# Interface substitutions in an antibody Fv designed against HypA

The target was hydrogenase maturation factor HypA from Mycobacteriaceae.

Target sequence: MHELSLCEAIAGVVKDHADGRHVDVVRVRVGALRQVVPESLSFCWTLVRDAEDMPDAELELECVGAEVRCRACGGQSEITSPWSIWCPECDSSDVEVLHGNEFLVTSLDVS

Starting Fv, numbered sequentially along each chain: VH: QVQLVESGGGVVQPGRSLRLSCASSGFTFSDYNMHWVRQPPGKGLEWVAFIHKDGNIEYYSDSVKGRFTISRDNSKNTVYLQMNSLRAEDTALYYCARNEKKTGGGIVMAYWGQGTLVTVSS VL: EIVLTQSPSSLSASVQDRVTITCRASQVINNRLAWFQQKPGKAPKLLIYAADNLQSGVPSRFRGSGSGTDFTLTISSLQPEDFATYYCQQRHEFPLTFGGGTKVDIK

Here is the predicted structure of the unmutated complex.
Amino acid sequence: MHELSLCEAIAGVVKDHADGRHVDVVRVRVGALRQVVPESLSFCWTLVRDAEDMPDAELELECVGAEVRCRACGGQSEITSPWSIWCPECDSSDVEVLHGNEFLVTSLDVS
Amino acid sequence: QVQLVESGGGVVQPGRSLRLSCASSGFTFSDYNMHWVRQPPGKGLEWVAFIHKDGNIEYYSDSVKGRFTISRDNSKNTVYLQMNSLRAEDTALYYCARNEKKTGGGIVMAYWGQGTLVTVSS
Amino acid sequence: EIVLTQSPSSLSASVQDRVTITCRASQVINNRLAWFQQKPGKAPKLLIYAADNLQSGVPSRFRGSGSGTDFTLTISSLQPEDFATYYCQQRHEFPLTFGGGTKVDIK
Repeated sequence: MHELSLCEAIAGVVKDHADGRHVDVVRVRVGALRQVVPESLSFCWTLVRDAEDMPDAELELECVGAEVRCRACGGQSEITSPWSIWCPECDSSDVEVLHGNEFLVTSLDVS
Repeated sequence: QVQLVESGGGVVQPGRSLRLSCASSGFTFSDYNMHWVRQPPGKGLEWVAFIHKDGNIEYYSDSVKGRFTISRDNSKNTVYLQMNSLRAEDTALYYCARNEKKTGGGIVMAYWGQGTLVTVSS
Repeated sequence: EIVLTQSPSSLSASVQDRVTITCRASQVINNRLAWFQQKPGKAPKLLIYAADNLQSGVPSRFRGSGSGTDFTLTISSLQPEDFATYYCQQRHEFPLTFGGGTKVDIK
């Protein structure tokens, strides 16, 4: 798994949408629950962009938090840590994840 | 009655792959988070992996991260463990366990299967 | 990663003895600790969750206590069927971890 595989997926999406144009910036939204280390992803991107003939493409990350709705107490809360996916109010693990699992290319700058 | 039955264990060489299954019955499988826990022969328990009930959120122990993948098929009431790049230290009895839904209890593993043995040897 | 250190690693005791097993966490985990009993050839059995809550069907001679970093499982009057290995397990954060186990032998 890994930041390298994620970068390969990003490159595939970018190539599909760039339509042969020069890629200047790739913007990616990453949820906290994806367990991605931003520095590792950025490093892997430098390797993949060079291999995919996009050596000038910069990666910009938007890291977003996680929210859950608790089925036990009814509360809706932001998760205090990506390593703990249970309700901050009542400590139940019976939660619905509303946000925080995102991994998508949100925009490109091309020229 | 809650029942969890692991299968797919066996003897394999280092570097090979194996896929474990845990078939469940007696409860609404899609409502429950699931775990894999292993125990090397004569040794203690080691948590391996967790999957959220929607199947999109997974956690792994550091010892298996990048090599093992937990997955689930709610239509088949089954959780899987795909084990790649197996090593001798992966030799263990592998249990699946159901994460209970308890207010105030959090992660609670009250129902376990019988386990399936994986032996990695050359 | 949170390390759980169990003490002792093994003990021998007589029927009717009071037995105390400890589990110390490498960081504060509040009450997010469970205790399991495992007999040879069997899957682990949950005894205690959230440090001091007795699981349904578990005899009242089992008691969990502690919070923060120091936790104790007490068996108030040891019975022949309590011969087993006991594990603590934290669920404060992933990755989940178990203690090394405490084997209880009957004299």

All structures and changes in binding were computed predictions, and none was confirmed by measurement.

## 1. VH His52Val, VH Gly104Arg and VL Arg32Tyr

Together, VH His52Val, VH Gly104Arg and VL Arg32Tyr were predicted to leave the Fv less able to bind the target. In the starting design, VH His52 hydrogen-bonded to the backbone of HypA Val95, VH Gly104 bonded backbone to backbone with HypA Cys90, and VL Arg32 formed a salt bridge with HypA Asp91. The mutant could not be placed reliably, and no single substitution could be blamed. The starting design remained the incumbent.

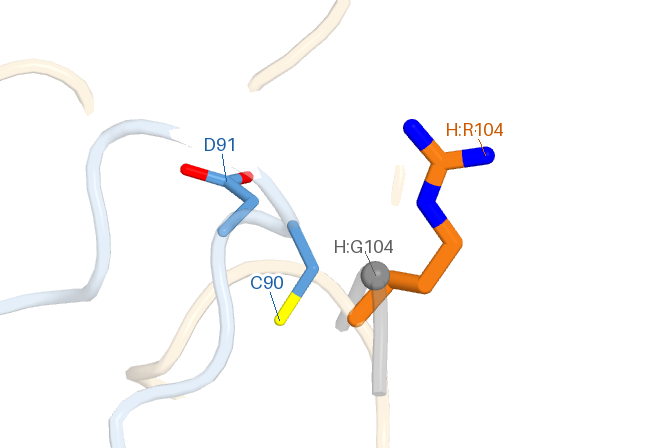
VH Gly104Arg is overlaid on the earlier pose near HypA Cys90 and Asp91, with the old residue gray, the new side chain orange and target residues blue. Only one of the repeated predictions is pictured each time, with dashes for its possible hydrogen bonds; some don't hold up in repeat predictions, and the text doesn't count them.

## 2. VH Lys102Glu

For the VH Lys102Glu mutant, the predicted strength of binding shrank. The lysine had only grazed HypA Ser92, and the mutant gave no dependable complex. A new negative charge may have been unwelcome near HypA Asp94.

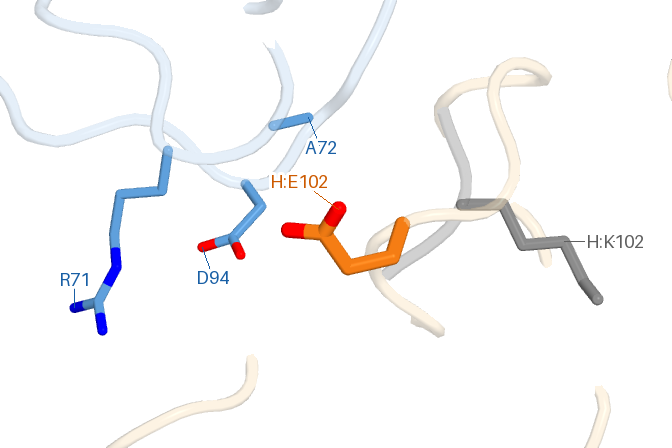
VH Lys102Glu is shown with HypA Arg71, Ala72 and Asp94.

## 3. VH Tyr59Asp

Bearing VH Tyr59Asp, the Fv was predicted to bind far less strongly. The tyrosine had rested against HypA Gln35, Pro82, Trp83 and Ile85 and hydrogen-bonded to the Pro82 backbone. The mutant's binding mode was uncertain, but a short, charged aspartate probably could not cover this largely nonpolar patch.

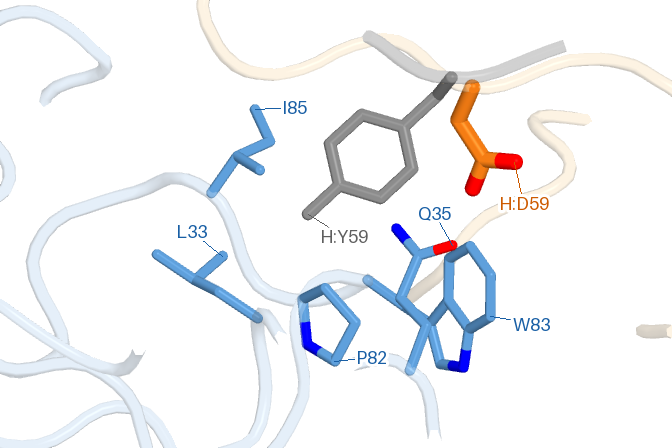
VH Tyr59Asp is shown with HypA Gln35, Pro82, Trp83 and Ile85.

## 4. VH Lys53Asn, VH Asn56Ile and VL Arg91Lys

With VH Lys53Asn, VH Asn56Ile and VL Arg91Lys, the modelled association seemed to improve. VH Asn53 removed a positive charge beside HypA Arg71. VH Ile56 packed against HypA Arg34 and Asn101, replacing a backbone hydrogen bond to the latter. VL Lys91 lost the arginine's salt bridge to HypA Asp91 and only brushed HypA Trp86.

Nearby, VH Asp54 gained a hydrogen bond to HypA Asn101, and VH His52 took over from VH Ile57 against HypA Val97. Reduced repulsion and added packing may both have helped, although their effects were not separated. This mutant became the incumbent.

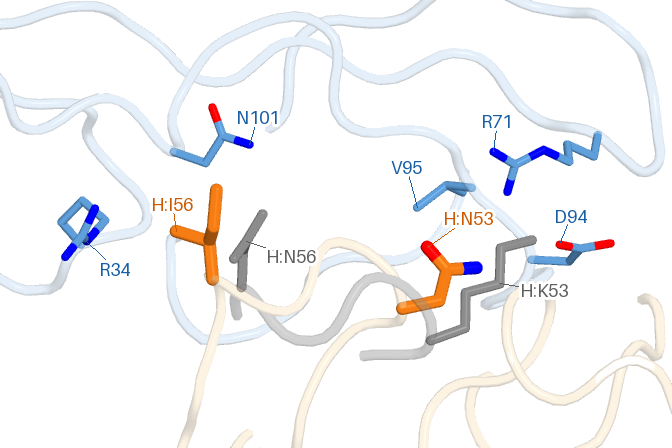
VH Lys53Asn and Asn56Ile are shown with HypA Arg34, Arg71 and Asn101.

## 5. VH Asn53Arg, Tyr59Leu and Gly106Ser

In silico, the affinity of the VH Asn53Arg, Tyr59Leu and Gly106Ser mutant declined sharply relative to the incumbent. No trustworthy pose emerged. Arginine may have restored repulsion with HypA Arg71, leucine lacked the tyrosine's ring and hydroxyl, and serine may have disturbed a backbone that had bonded to HypA Asp91 and Ser93. Any of these could have contributed.

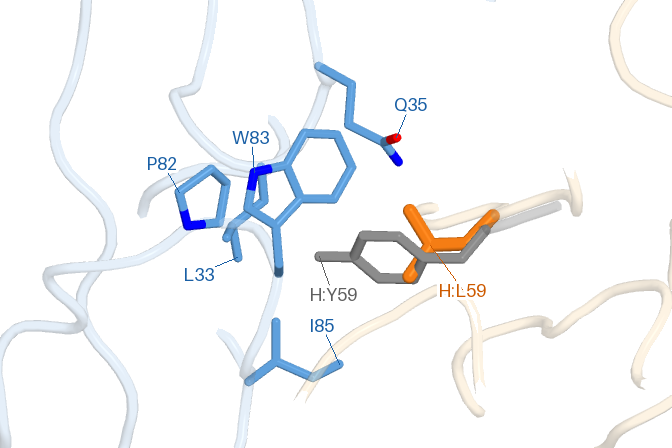
VH Tyr59Leu is overlaid on the earlier pose with HypA Gln35, Pro82, Trp83 and Ile85.

## 6. VL Glu93Asp

VL Glu93Asp was predicted to leave the Fv much less able to bind. Aspartate kept the packing against HypA Trp83 and added a hydrogen bond to HypA Ser84. However, VL Phe94 lost its packing against HypA Trp83, and VH Gly105 and Gly106 lost hydrogen bonds to HypA Asp91. The shorter side chain may have won its local bond by shifting the surrounding loops.

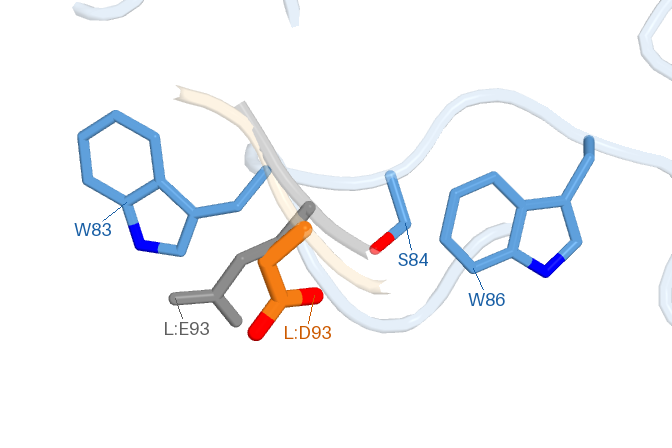
VL Glu93Asp is shown with HypA Trp83, Ser84 and Trp86.

## 7. VH Asn99Leu

For VH Asn99Leu, the computed strength of binding shrank greatly. Asparagine had hydrogen-bonded to HypA Ser93, whereas leucine made no lasting target contact. Backbone bonds from VH Gly104 to HypA Cys90 and from VH Gly105 to HypA Asp91 also disappeared, suggesting that a polar side chain here helped seat CDR-H3.

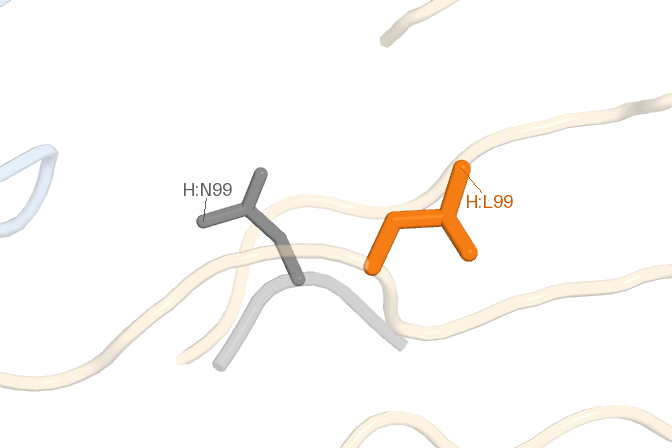
VH Asn99Leu is shown with the earlier Fv overlaid on the new pose and no target residue close enough to draw.

## 8. VH Asp54Pro

Bearing VH Asp54Pro, the Fv was expected to bind far less strongly. Aspartate had hydrogen-bonded to HypA Asn101, and the mutant could not be positioned with confidence. Proline offered no equivalent polar group and may also have distorted CDR-H2.

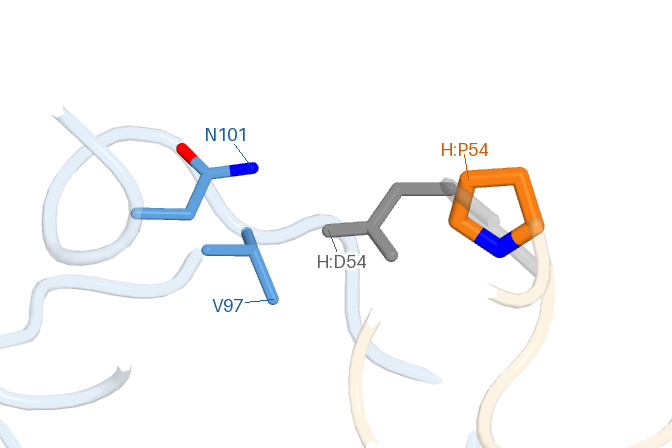
VH Asp54Pro is shown with HypA Val97 and Asn101.

## 9. VH Asn99Asp

With VH Asn99Asp, the predicted association seemed to improve. Aspartate preserved the hydrogen bond to HypA Ser93, and VL Arg32 gained packing against HypA Asp91. A carboxylate may accept a bond from serine more strongly than an amide does, whereas leucine's side chain could accept none. The substitution was carried forward.

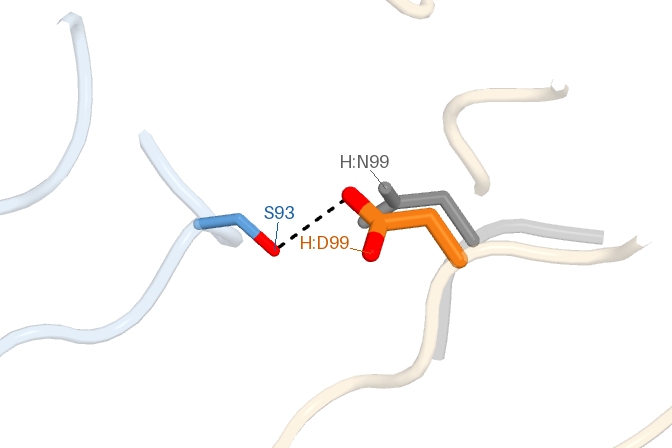
VH Asn99Asp is shown with HypA Ser93.

## 10. VL Phe94Ile

In silico, the affinity of VL Phe94Ile fell far below that of the incumbent. Isoleucine retained the backbone bond to HypA Trp83 and lay against both HypA Trp83 and Trp86, so local contacts did not explain the decline. Elsewhere, packing was lost between VH Tyr59 and HypA Trp83 and between VH His52 and HypA Val97. The aromatic ring may have supported the wider fit.

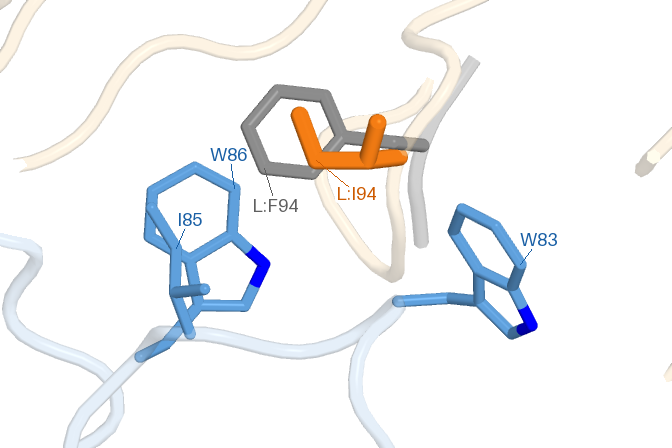
VL Phe94Ile is shown with HypA Trp83, Ile85 and Trp86.

## 11. VH Glu58Gln, Gly106Phe and Ile107Phe

The combination of VH Glu58Gln, Gly106Phe and Ile107Phe was predicted to leave the Fv much less able to bind. VH Gln58 kept the backbone bond to HypA Gln35. VH Phe106 still bonded to the HypA Asp91 backbone and added packing against HypA Trp86 and Asp91, while VH Phe107 reached HypA Ile85 and Ser93 as well as Trp86. VH Lys102 lost its backbone bond to HypA Ser92, and VL Arg32 its packing against HypA Asp91. The added bulk may have strained CDR-H3, but the contacts identified no clear cause.

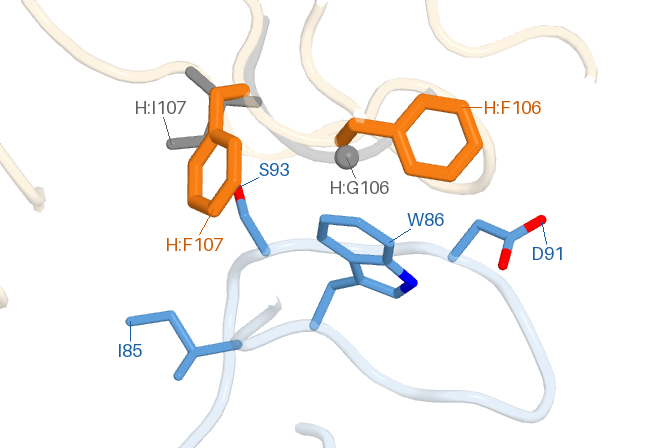
VH Gly106Phe and Ile107Phe are shown with HypA Ile85, Trp86, Asp91 and Ser93.

## 12. VH Ile57Thr, VL His92Tyr and VL Glu93Pro

For the VH Ile57Thr, VL His92Tyr and VL Glu93Pro mutant, predicted binding strength dropped steeply. Previously, VH Ile57 had contacted HypA Leu33 and Asn101, the VL His92 backbone had bonded to HypA Ser84, and VL Glu93 had leaned on HypA Trp83. No reliable complex was obtained, and lost nonpolar packing could not be distinguished from a distorted CDR-L3 as the cause.

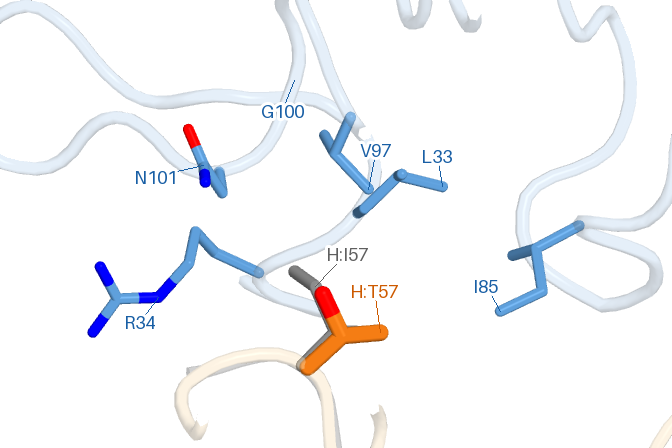
VH Ile57Thr is overlaid on the earlier pose with HypA Leu33, Val97 and Asn101.

## 13. VH Gly105Pro

Bearing VH Gly105Pro, the Fv was modelled as binding less strongly. The glycine backbone had hydrogen-bonded to HypA Asp91, whereas proline only skimmed HypA Cys90 and Asp91. VL His92 also lost its bond to HypA Ser84. Proline's rigidity and lack of an amide hydrogen probably suited this turn poorly.

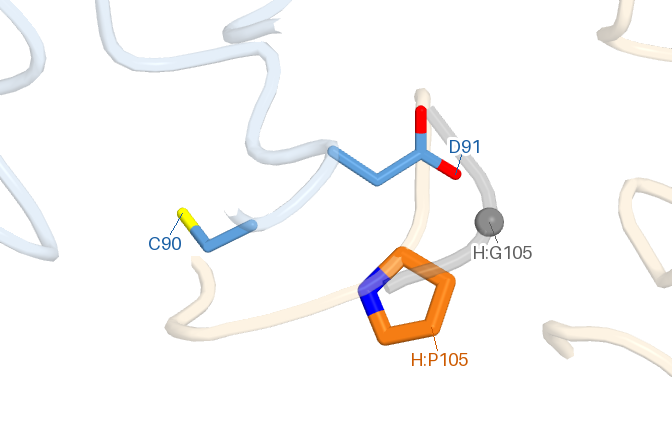
VH Gly105Pro is shown with HypA Cys90 and Asp91.

## 14. VH Ile56Ser

With VH Ile56Ser, the computed association seemed to deteriorate greatly. Serine touched and hydrogen-bonded to HypA Asn101 but gave up the packing against HypA Arg34, and VH Asp54 lost its own bond to HypA Asn101. The starting asparagine had also lacked the Arg34 contact, suggesting that a larger nonpolar side chain fitted better here.

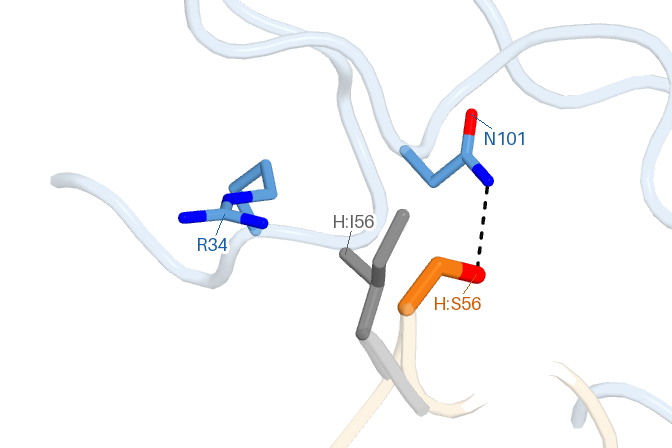
VH Ile56Ser is shown with HypA Arg34 and Asn101.

## 15. VH Asp54Tyr

In silico, the affinity of VH Asp54Tyr declined sharply relative to the incumbent. The substitution removed the carboxylate that bonded to HypA Asn101, and the mutant's placement was unresolved. Together with the proline result, this suggested a preference for a small hydrogen-bond acceptor.

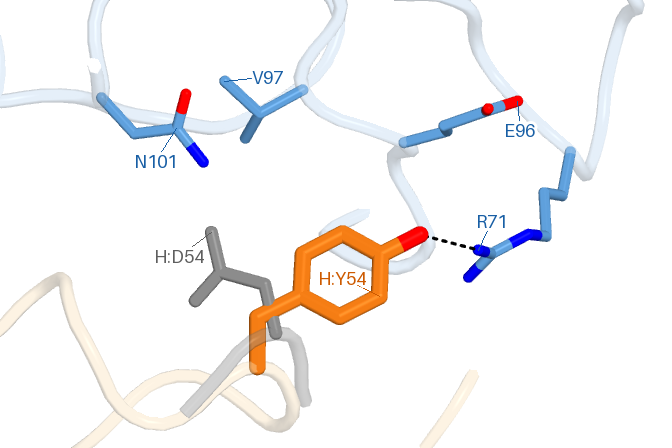
VH Asp54Tyr is shown with HypA Arg71, Glu96, Val97 and Asn101.

## 16. VH Glu100Asn

VH Glu100Asn was predicted to leave the Fv better able to bind. Both residues made only marginal contact with HypA Ser93, so the effect was probably indirect. VH Phe50 and Val108 gained packing against HypA Trp86, and VH Gly105 formed a backbone bond with HypA Cys90. In exchange, VH Asp99, Lys101 and Lys102 lost contacts with HypA Ser93, Asp94 and Ser92, respectively. Removing a negative charge may have let CDR-H3 resettle against this acidic segment. The mutant became the incumbent.

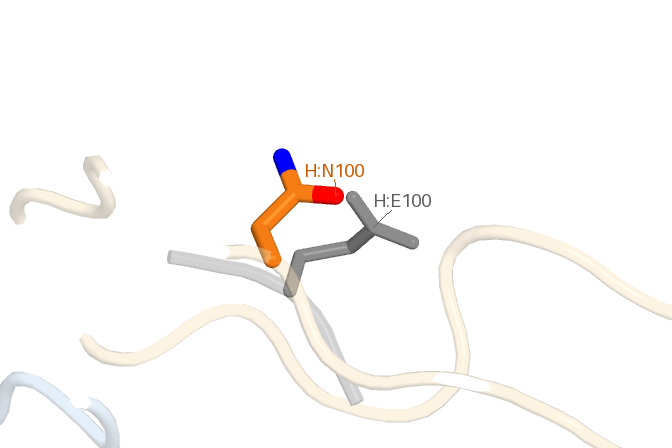
VH Glu100Asn is shown with no target residue close enough to draw.

## 17. VH Ile57Leu

For VH Ile57Leu, the predicted strength of binding shrank greatly. Leucine met HypA Leu33 and Asn101 just as isoleucine had. Although CDR-H3 gained contacts with HypA Cys90 and Asp94, VH His52 and Val108 lost their packing against HypA Val97 and Trp86, and VL Lys91 lost a bond to the HypA Asp91 backbone. The altered branching may have shifted the Fv on the target.

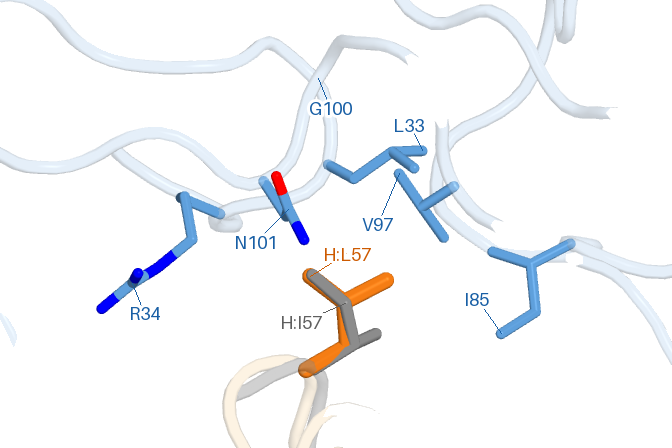
VH Ile57Leu is shown with HypA Leu33, Val97 and Asn101.

## 18. VL Leu96Phe

Bearing VL Leu96Phe, the Fv was predicted to bind less strongly. Phenylalanine packed against HypA Trp86, which leucine had scarcely reached. VH Ile107 also gained contact with that tryptophan, but VH Phe50 and Val108 lost theirs, and VH Gly105 lost its bond to HypA Cys90. The new ring apparently displaced a more favorable arrangement.

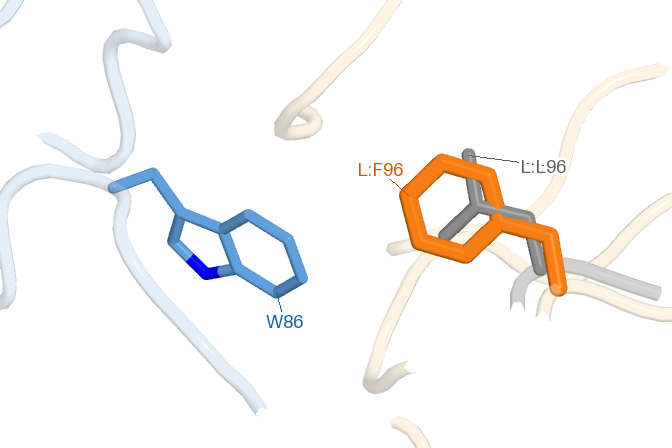
VL Leu96Phe is shown with HypA Trp86.

## Final design and target preferences

The best design was mutant 16, carrying VH Lys53Asn, Asn56Ile, Asn99Asp and Glu100Asn with VL Arg91Lys. Its interface was modelled confidently, and its predicted binding was far better than that of the starting Fv.

Final sequences: VH: QVQLVESGGGVVQPGRSLRLSCASSGFTFSDYNMHWVRQPPGKGLEWVAFIHNDGIIEYYSDSVKGRFTISRDNSKNTVYLQMNSLRAEDTALYYCARDNKKTGGGIVMAYWGQGTLVTVSS VL: EIVLTQSPSSLSASVQDRVTITCRASQVINNRLAWFQQKPGKAPKLLIYAADNLQSGVPSRFRGSGSGTDFTLTISSLQPEDFATYYCQQKHEFPLTFGGGTKVDIK

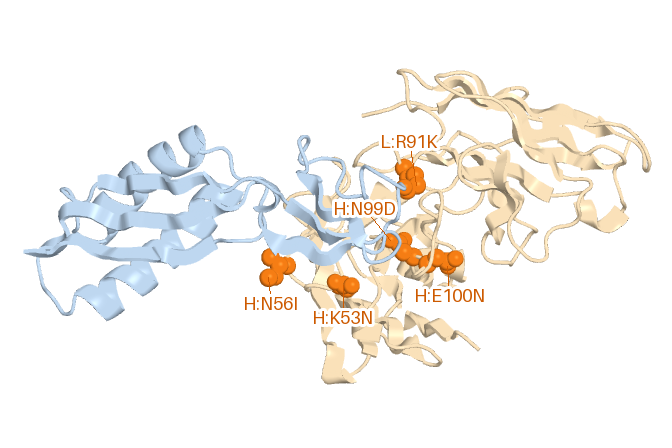
The final complex is shown with HypA pale blue, the Fv pale orange and side chains that differ from the start as orange spheres.

Against HypA Leu33, Arg34 and Asn101, the predictions favored isoleucines at VH 56 and 57 and a hydrogen-bonding aspartate at VH 54. A neutral VH 53 beside HypA Arg71 seemed preferable, though it was tested only in combination. The patch from HypA Pro82 to Trp86 favored aromatic rings at VH Tyr59 and VL Phe94 and the longer acid at VL Glu93, with VH Phe50 and Val108 covering HypA Trp86.

Along HypA Cys90 to Ser93, the models favored backbone bonding by glycines at VH 105 and 106, supported by aspartate at VH 99 and neutral asparagine at VH 100. Positive side chains at VL Arg32 and Lys91 both formed salt bridges with HypA Asp91 in the final complex.

The predictions disfavored proline at the loop positions tested, an acid at VH 102 and extra aromatic bulk around HypA Trp86. Even conservative substitutions at VH 57 and VL 93 were costly, and an added local contact was often a poor trade when others loosened across the interface.